The starting design is a helical minibinder of 92 residues, modelled against a head completion adaptor from an unclassified member of the Caudoviricetes.

Target sequence: MADQEIKVWAQESVQDPVKGNLQRRLIKEEEWLQGWGRLNGITNQQLNQLLYLVTSFSPPTDTCPYLHKNTQPVPQEALEMNGQPISVNTSPALFNFYGSNLDDLTASAPTGYTYIVRNH

Starting binder: SKSMQEKHLKRVISKMKNSKNYQLFLILLKSYAKIVAKQEGVIPEDDDEDVIYFKSDEELEKDAVKIFKKLSPEGRQNVIQMASKMYAFLNQ

The predicted pose of the binder on its target:
Amino acid sequence: MADQEIKVWAQESVQDPVKGNLQRRLIKEEEWLQGWGRLNGITNQQLNQLLYLVTSFSPPTDTCPYLHKNTQPVPQEALEMNGQPISVNTSPALFNFYGSNLDDLTASAPTGYTYIVRNH
Amino acid sequence: SKSMQEKHLKRVISKMKNSKNYQLFLILLKSYAKIVAKQEGVIPEDDDEDVIYFKSDEELEKDAVKIFKKLSPEGRQNVIQMASKMYAFLNQ
């Protein structure tokens, strides 16, 4: 099963003449610097803004394994999750997440599939 | 497999634990898991809140994992993929 791309969250603006953007609001610089360590909650506009930012960023460093059909060659920009060694020079994001070896997921994969991960 | 998906989620959580963005990560994770669970009908829709109030970090983590375990294989894959994107975004 191919990796299903996550769609951009709350990308449509819903403008109200009095209240402004009903979907999202900008995260204040103070919030970026200090976080919400003692806050008891956030608004839906703040949540939508954060999910929008996460989903609109196309991360080269997605470390999530996904299924690949064995009948097709492994994409050039992916590595098989078979316990193979990786290096910080060629796979810095994967090295930071997994260490010196990828997980071995061969026993976990459904028949006809292999777990793979994007190389970054 | 459910075991692989749970292991991956716990690893992302563990990697975020020492970050100054840990609470923000947990808020996002729980919120997204809840959205997916509502879409699957495994928890009831609750759509009348304008403000989302969050618990302690421990409670947020516990809630997120509990919801995650209720999801279909497809829902769990969706959540761990989003969790990985959250990790990448918050650590850029």
């Amino acid at each position: 099963m191919a990796d299903q791309e996550i769609k951009v969250w709350a990308q449509e603006s819903v403008q109200d003449p009095v209240k402004g953007n009903l979907q999202r609001r900008l995260i204040k610089e103070e919030e970026w610097l200090q976080g919400w360590g003692r806050l008891n909650g956030i608004t839906n506009q703040q949540l939508n803004q954060l999910l929008y930012l996460v989903t609109s960023f196309s991360p080269p460093t997605d470390t999530c394994p996904y299924l690949h059909k064995n009948t097709q060659p492994v994409p050039q920009e992916a590595l098989e999750m078979n316990g193979q060694p990786i290096s910080v020079n060629t796979s810095p994001a994967l090295f930071n997440f997994y260490g010196s070896n990828l997980d071995d997921l061969t026993a976990s994969a459904p028949t006809g599939y292999t777990y793979i991960v994007r190389n970054h | 497999s459910k075991s692989m998906q749970e292991k991956h989620l716990k690893r992302v959580i563990s990697k975020m634990k020492n970050s100054k963005n840990y609470q923000l990560f947990l808020i996002l994770l729980k919120s997204y898991a809840k959205i997916v669970a509502k879409q699957e009908g495994v928890i009831p829709e609750d759509d009348d809140e304008d403000v989302i109030y969050f618990k302690s970090d421990e409670e947020l983590e516990k809630d997120a994992v509990k919801i995650f375990k209720k999801l279909s294989p497809e829902g769990r894959q969706n959540v761990i993929q989003m969790a990985s994107k959250m990790y990448a975004f918050l650590n850029q």

All structures and binding changes described here come from computer predictions, not from measurements.

On the binder's helix 1, M4 lies against target L105 and Y115, while H8, R11, V12 and K15 gather around target F97. Helix 2 covers a hydrophobic stretch formed by target W9, W36, L47 and L50, and the loop after it makes backbone hydrogen bonds with target N40, I42 and N44. Helix 4 runs past target C64, D62, V54 and F57. This design is the first running best, against which new swaps are compared until one replaces it.

Round 1 swaps M to W at position 4 and Q to H at position 23, and predicted affinity increases greatly. On helix 1, the tryptophan keeps methionine's contacts with target L105 and Y115, reaches P65 as well, and forms a hydrogen bond to Y115. Its broad ring plausibly suits a patch of proline, leucine and tyrosine better than a thin, flexible chain. On helix 2, the glutamine only grazes target W36, whereas the histidine rests against target R38. Binder S1 and H8 give up some contacts. This round cannot divide the credit between the swaps, and both enter the running best.

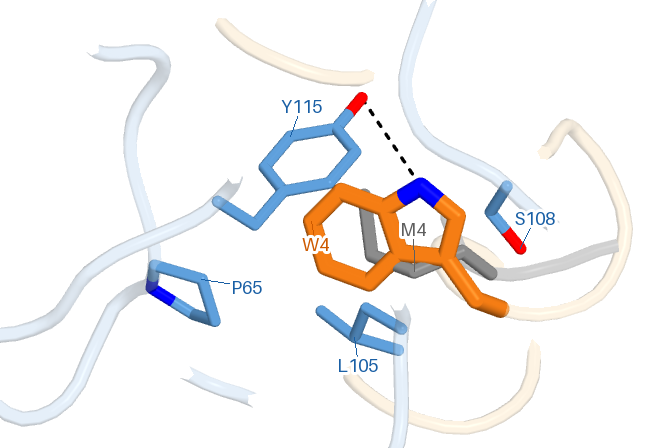
M to W at binder position 4, with the old side chain in gray, the new one in orange and target P65, L105, S108 and Y115 in blue. Throughout, dashed lines are the polar contacts of just the one model drawn; the discussion ignores those that don't recur across predictions.

In round 2, K to E at position 15 comes with I to R at position 52, and the modelled interaction gets weaker. Binder K15 hydrogen-bonds to the backbone of target N96 and leans on F97; glutamate loses the bond and most of the contact. In the binder's loop, arginine touches target I42, T43 and L47 and bonds to N44, but the backbone pairing with I42 disappears. Either lost hydrogen bond could contribute, and neither swap is kept.

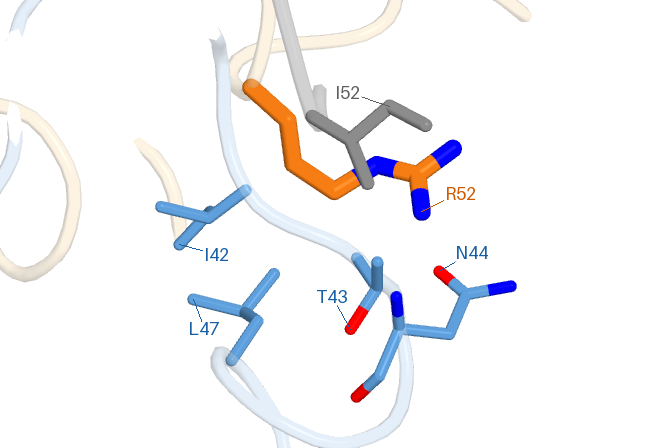
I to R at binder position 52, beside target I42, T43, N44 and L47.

Round 3 tries W to Y at position 4, which is predicted to be damaging. Tyrosine still meets target P65, L105 and Y115, but does not make the hydrogen bond to Y115. An aromatic ring alone therefore seems insufficient, and tryptophan's size or bonding geometry probably matters. The binder keeps W4.

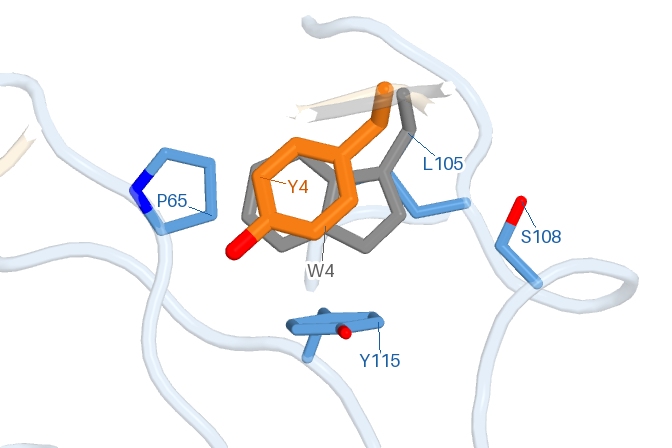
W to Y at binder position 4, among target P65, L105, S108 and Y115.

Round 4 pairs K to M at position 15 with K to R at position 85, leaving predicted affinity about the same. Methionine lies against target N96 and F97 without lysine's hydrogen bond. On helix 4, arginine bonds to the backbone of target T55 and S58, where lysine bonds to that of F57, and the helix loses contacts with target I6. Gains and losses may cancel, and the running best stands.

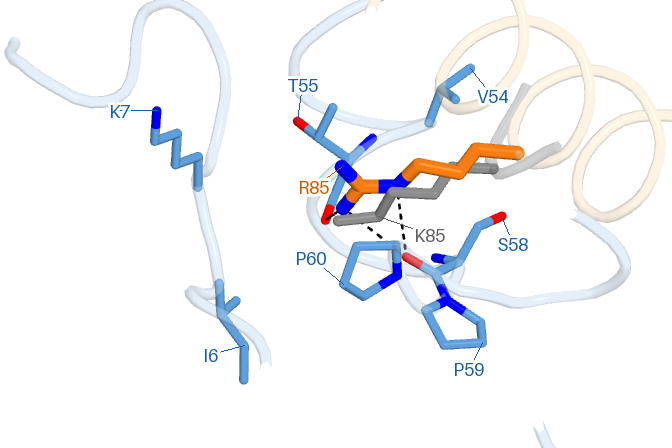
K to R at binder position 85, with target I6, T55, S58, P59 and P60.

Y to I at position 53, in round 5, is predicted to be tolerated, with no clear gain. The tyrosine only brushes target G41, and the isoleucine only brushes target L39. With so little contact either way, this loop swap seems to have little to alter, and it is not carried forward.

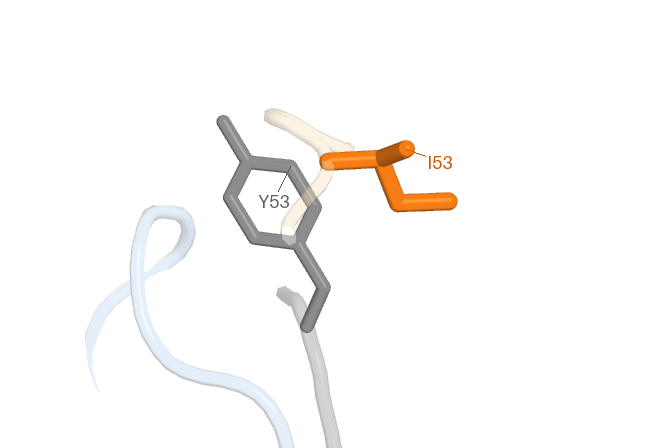
Y to I at binder position 53, with the old binder laid onto the new pose and no target residue near enough to draw.

Round 6 swaps S to W at position 84, and the modelled interaction gets stronger. The small serine on helix 4 hardly reaches target D62, T63 and C64. Tryptophan spreads across target P59, T61, D62, T63 and F97 and hydrogen-bonds to the backbone of T61. It appears to fill space that serine leaves empty, offering both a wide surface and a polar anchor. Its neighbour, binder K85, also gains a bond to the backbone of target T55. W84 joins the running best.

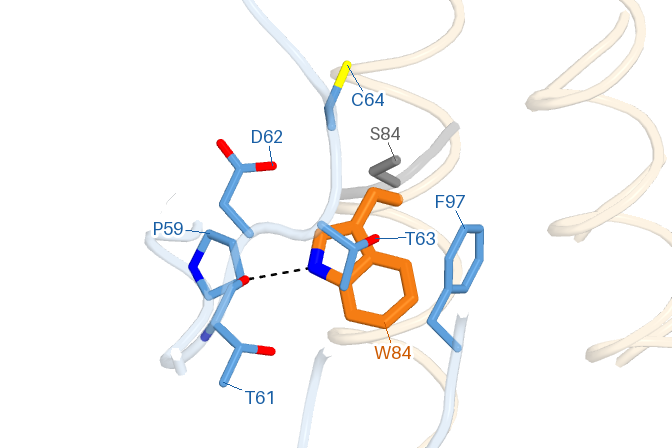
S to W at binder position 84, with target P59, T61, D62, T63, C64 and F97.

Round 7 combines H to W at position 23 with L to K at position 28, and predicted affinity decreases sharply. Beforehand, binder H23 touches and hydrogen-bonds to target R38, and binder L28 nestles against target L50 and L51. The altered binder cannot be placed reliably, so its contacts are unknown. Pushing a charge against leucines is a likely cost, although the bulkier residue at 23 may also hurt. Both swaps are dropped.

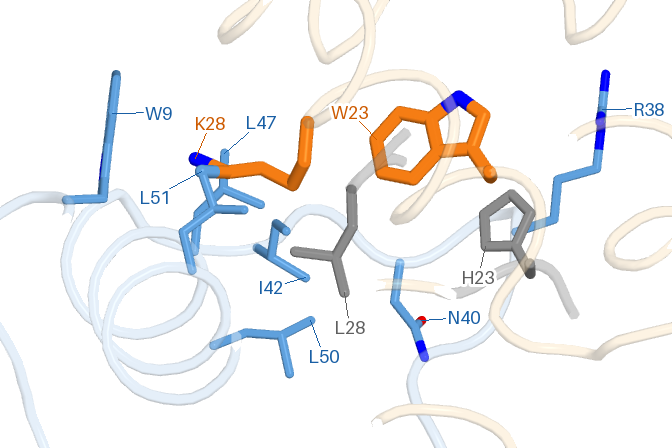
L to K at binder position 28 and H to W at position 23, with target R38, L47, L50 and L51.

With L to V at position 24 in round 8, the modelled interaction is essentially unchanged. Leucine touches target W36 and L50, while the shorter valine reaches only W36. A smaller hydrophobic residue apparently suffices here, but offers no advantage, so the binder retains L24.

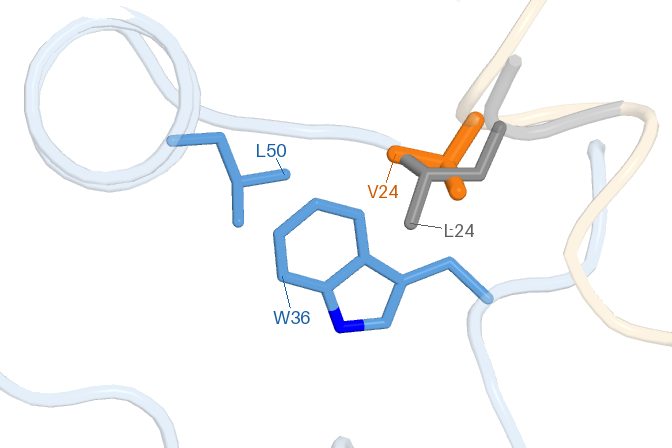
L to V at binder position 24, next to target W36 and L50.

Round 9 swaps W to M at position 4 and H to Q at position 23, which is predicted to be highly damaging. Methionine sits by target A107 and S108, away from the patch that tryptophan covers, and glutamine finds no lasting partner in place of target R38. The whole binder shifts, taking its H8 and R11 off target F97. Even with W84 present, the design evidently relies on at least one of the round 1 swaps, and the binder keeps both W4 and H23.

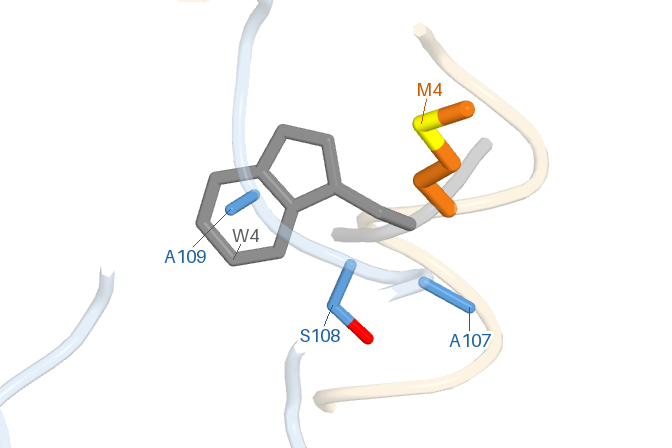
W to M at binder position 4, with the old binder laid onto the new pose near target A107, S108 and A109.

In round 10, Q to S at position 39 accompanies K to V at position 85, and the modelled interaction gets much weaker. Neither residue at binder position 39 engages the target consistently. At 85, valine keeps nonpolar contact with target V54 and P59 and touches F57, but cannot reproduce lysine's hydrogen bonds to the backbone of T55 and F57. Losing them is the likelier explanation, though the paired swaps leave this unproven. The running best is unchanged.

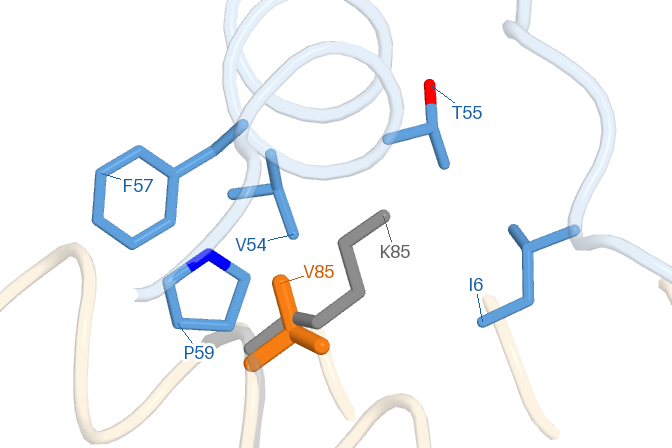
K to V at binder position 85, with target I6, V54, T55, F57 and P59.

Round 11 tries H to M at position 8, and predicted affinity decreases steeply. Histidine rests on target F97, while methionine touches P65 and Y98 too. Nearby, binder W84 trades its bond to the backbone of target T61 for one to T63. These contacts do not readily explain so large a loss, although the position may prefer a ring with a polar group. Touching more residues need not make a better design, and the swap is discarded.

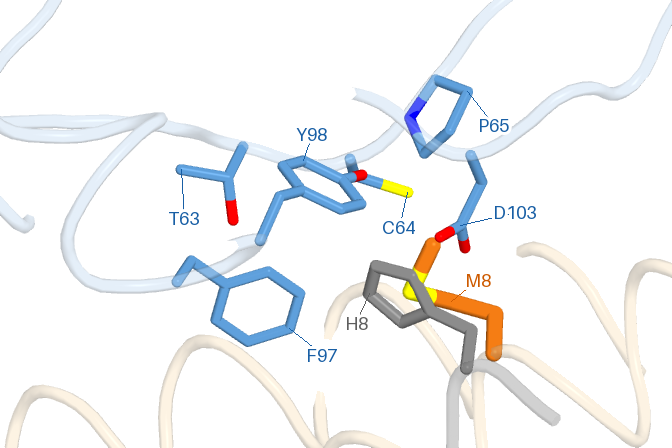
H to M at binder position 8, among target T63, C64, P65, F97 and Y98.

Round 12 makes the swap of W to M at position 4 alone, and the modelled interaction gets far weaker. Methionine contacts target S108 instead of P65, L105 and Y115. The binder shifts again, with its H8 and R11 leaving target F97. Because binder H23 is still present, this isolates the value of W4, which seems to hold helix 1 in place and is retained. What H23 adds by itself remains unknown.

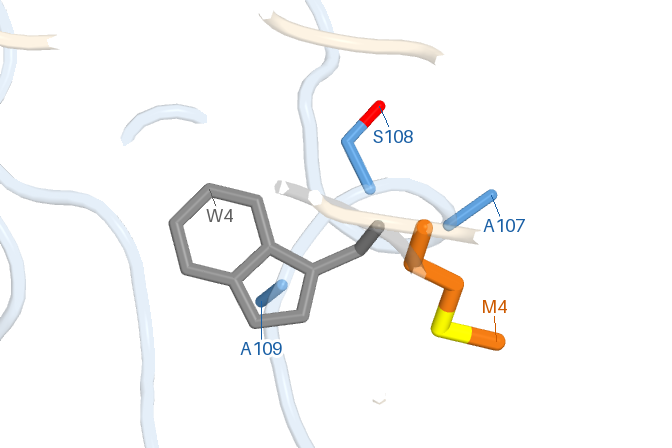
W to M at binder position 4, beside target A107, S108 and A109, with the old binder superimposed on the new pose.

Round 13 brings I to M at position 27 and F to Y at position 54, and predicted affinity holds about level. Methionine settles against target I42, which isoleucine only skims. Tyrosine keeps phenylalanine's contact with target R38 but loses L39. The binder's loop also gains backbone bonds to target N44, yet these rearrangements bring no net benefit, and neither swap is adopted.

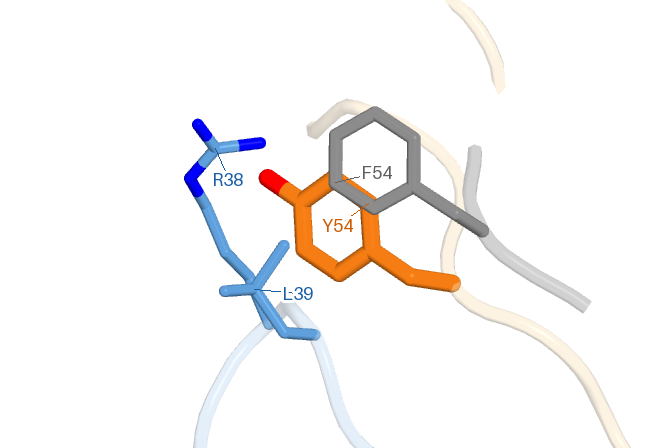
F to Y at binder position 54, beside target R38 and L39.

Y to R at position 32, in round 14, is predicted to be damaging. The tyrosine on helix 2 lies against target L51, whereas arginine loses that contact and scarcely reaches target I6. A charged, flexible side chain is probably a poor substitute for a ring on this nonpolar surface. The binder keeps Y32.

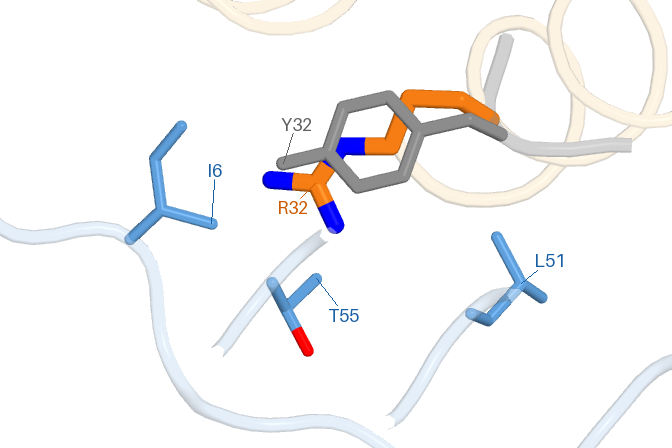
Y to R at binder position 32, with target I6, L51 and T55.

Round 15 swaps H to Y at position 8, and predicted affinity increases by a wide margin. Tyrosine preserves the contact with target F97, extends over T63, C64 and P65, and hydrogen-bonds to T63 and the backbone of C64. Methionine also reaches target P65 but fares badly, which suggests that the gain comes from a rigid ring presenting a hydroxyl to polar partners. Y8 becomes part of the running best.

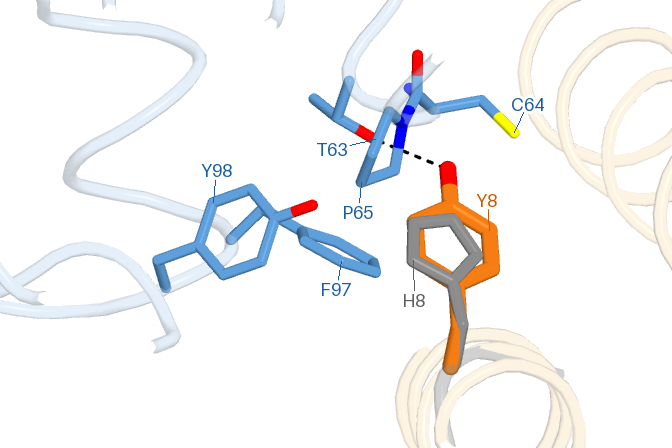
H to Y at binder position 8, among target T63, C64, P65, F97 and Y98.

Round 16 joins Y to D at position 53 with K to R at position 85, and the modelled interaction gets weaker. Binder Y53 now rests against target G41, a contact that aspartate mostly loses. Arginine bonds to the backbone of target V54, T55 and F57, but its packing moves from V54, F57 and P59 to I6 and T55. Since arginine is part of a neutral pair in round 4, aspartate may be responsible, but the surrounding design has changed since then. Neither swap is kept.

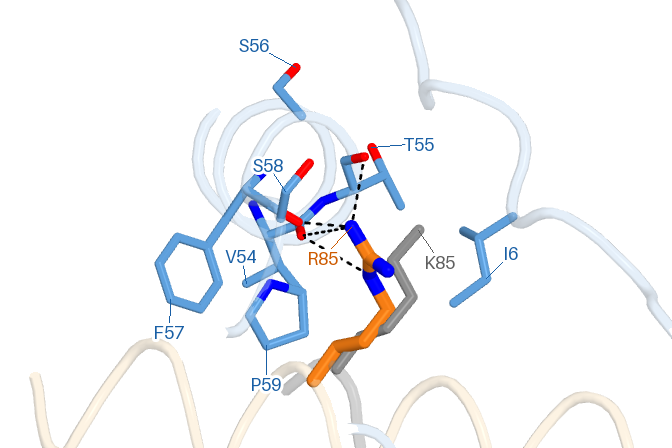
K to R at binder position 85, with target I6, V54, T55, F57 and P59.

Round 17 tries N to T at position 78, with no appreciable change in predicted affinity. Asparagine makes only glancing contact with target Q4, and threonine does the same with target I6. This helix 4 position appears peripheral, and the running best stays as it is.

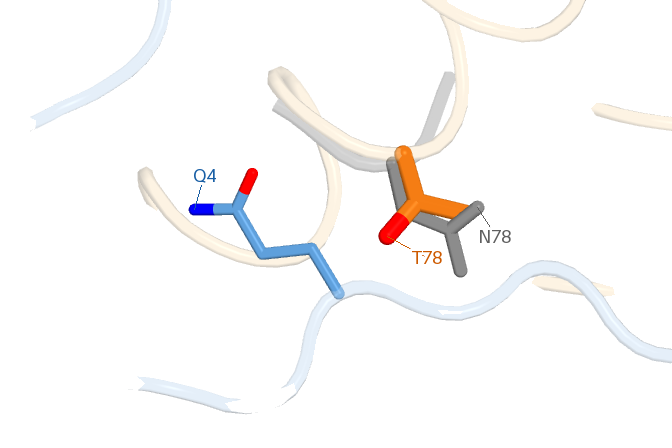
N to T at binder position 78, beside target Q4.

The best design overall is thus the one from round 15. It carries M to W at position 4, H to Y at position 8, Q to H at position 23 and S to W at position 84. Its predicted binding is far stronger than that of the start, and its interface is modelled with confidence.

Final binder: SKSWQEKYLKRVISKMKNSKNYHLFLILLKSYAKIVAKQEGVIPEDDDEDVIYFKSDEELEKDAVKIFKKLSPEGRQNVIQMAWKMYAFLNQ

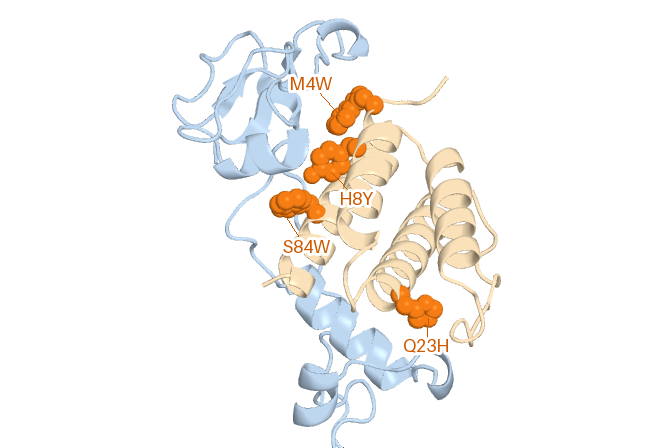
The whole final complex, with the target in pale blue, the binder in pale orange and the side chains that differ from the start as orange spheres.

Against this target, the predictions favor large aromatic side chains that can also form hydrogen bonds, at three binder positions. Tryptophan at 4 covers target P65, L105 and Y115, tyrosine at 8 links target T63 and C64 with F97, and tryptophan at 84 lies along the target loop from P59 to T63. Single swaps support each of these. Less directly, paired swaps favor keeping lysine at 85, where it bonds to the target backbone, and leucine at 28, against target L50 and L51. Histidine at 23 meets target R38, but its own contribution is untested.

The predictions disfavor methionine at binder position 4 or 8, tyrosine at 4 and arginine at 32. They also caution, with less certainty, against a charge at 28 or a short nonpolar residue at 85. Valine at 24, isoleucine at 53 and threonine at 78 are predicted to be tolerated, without improving the design.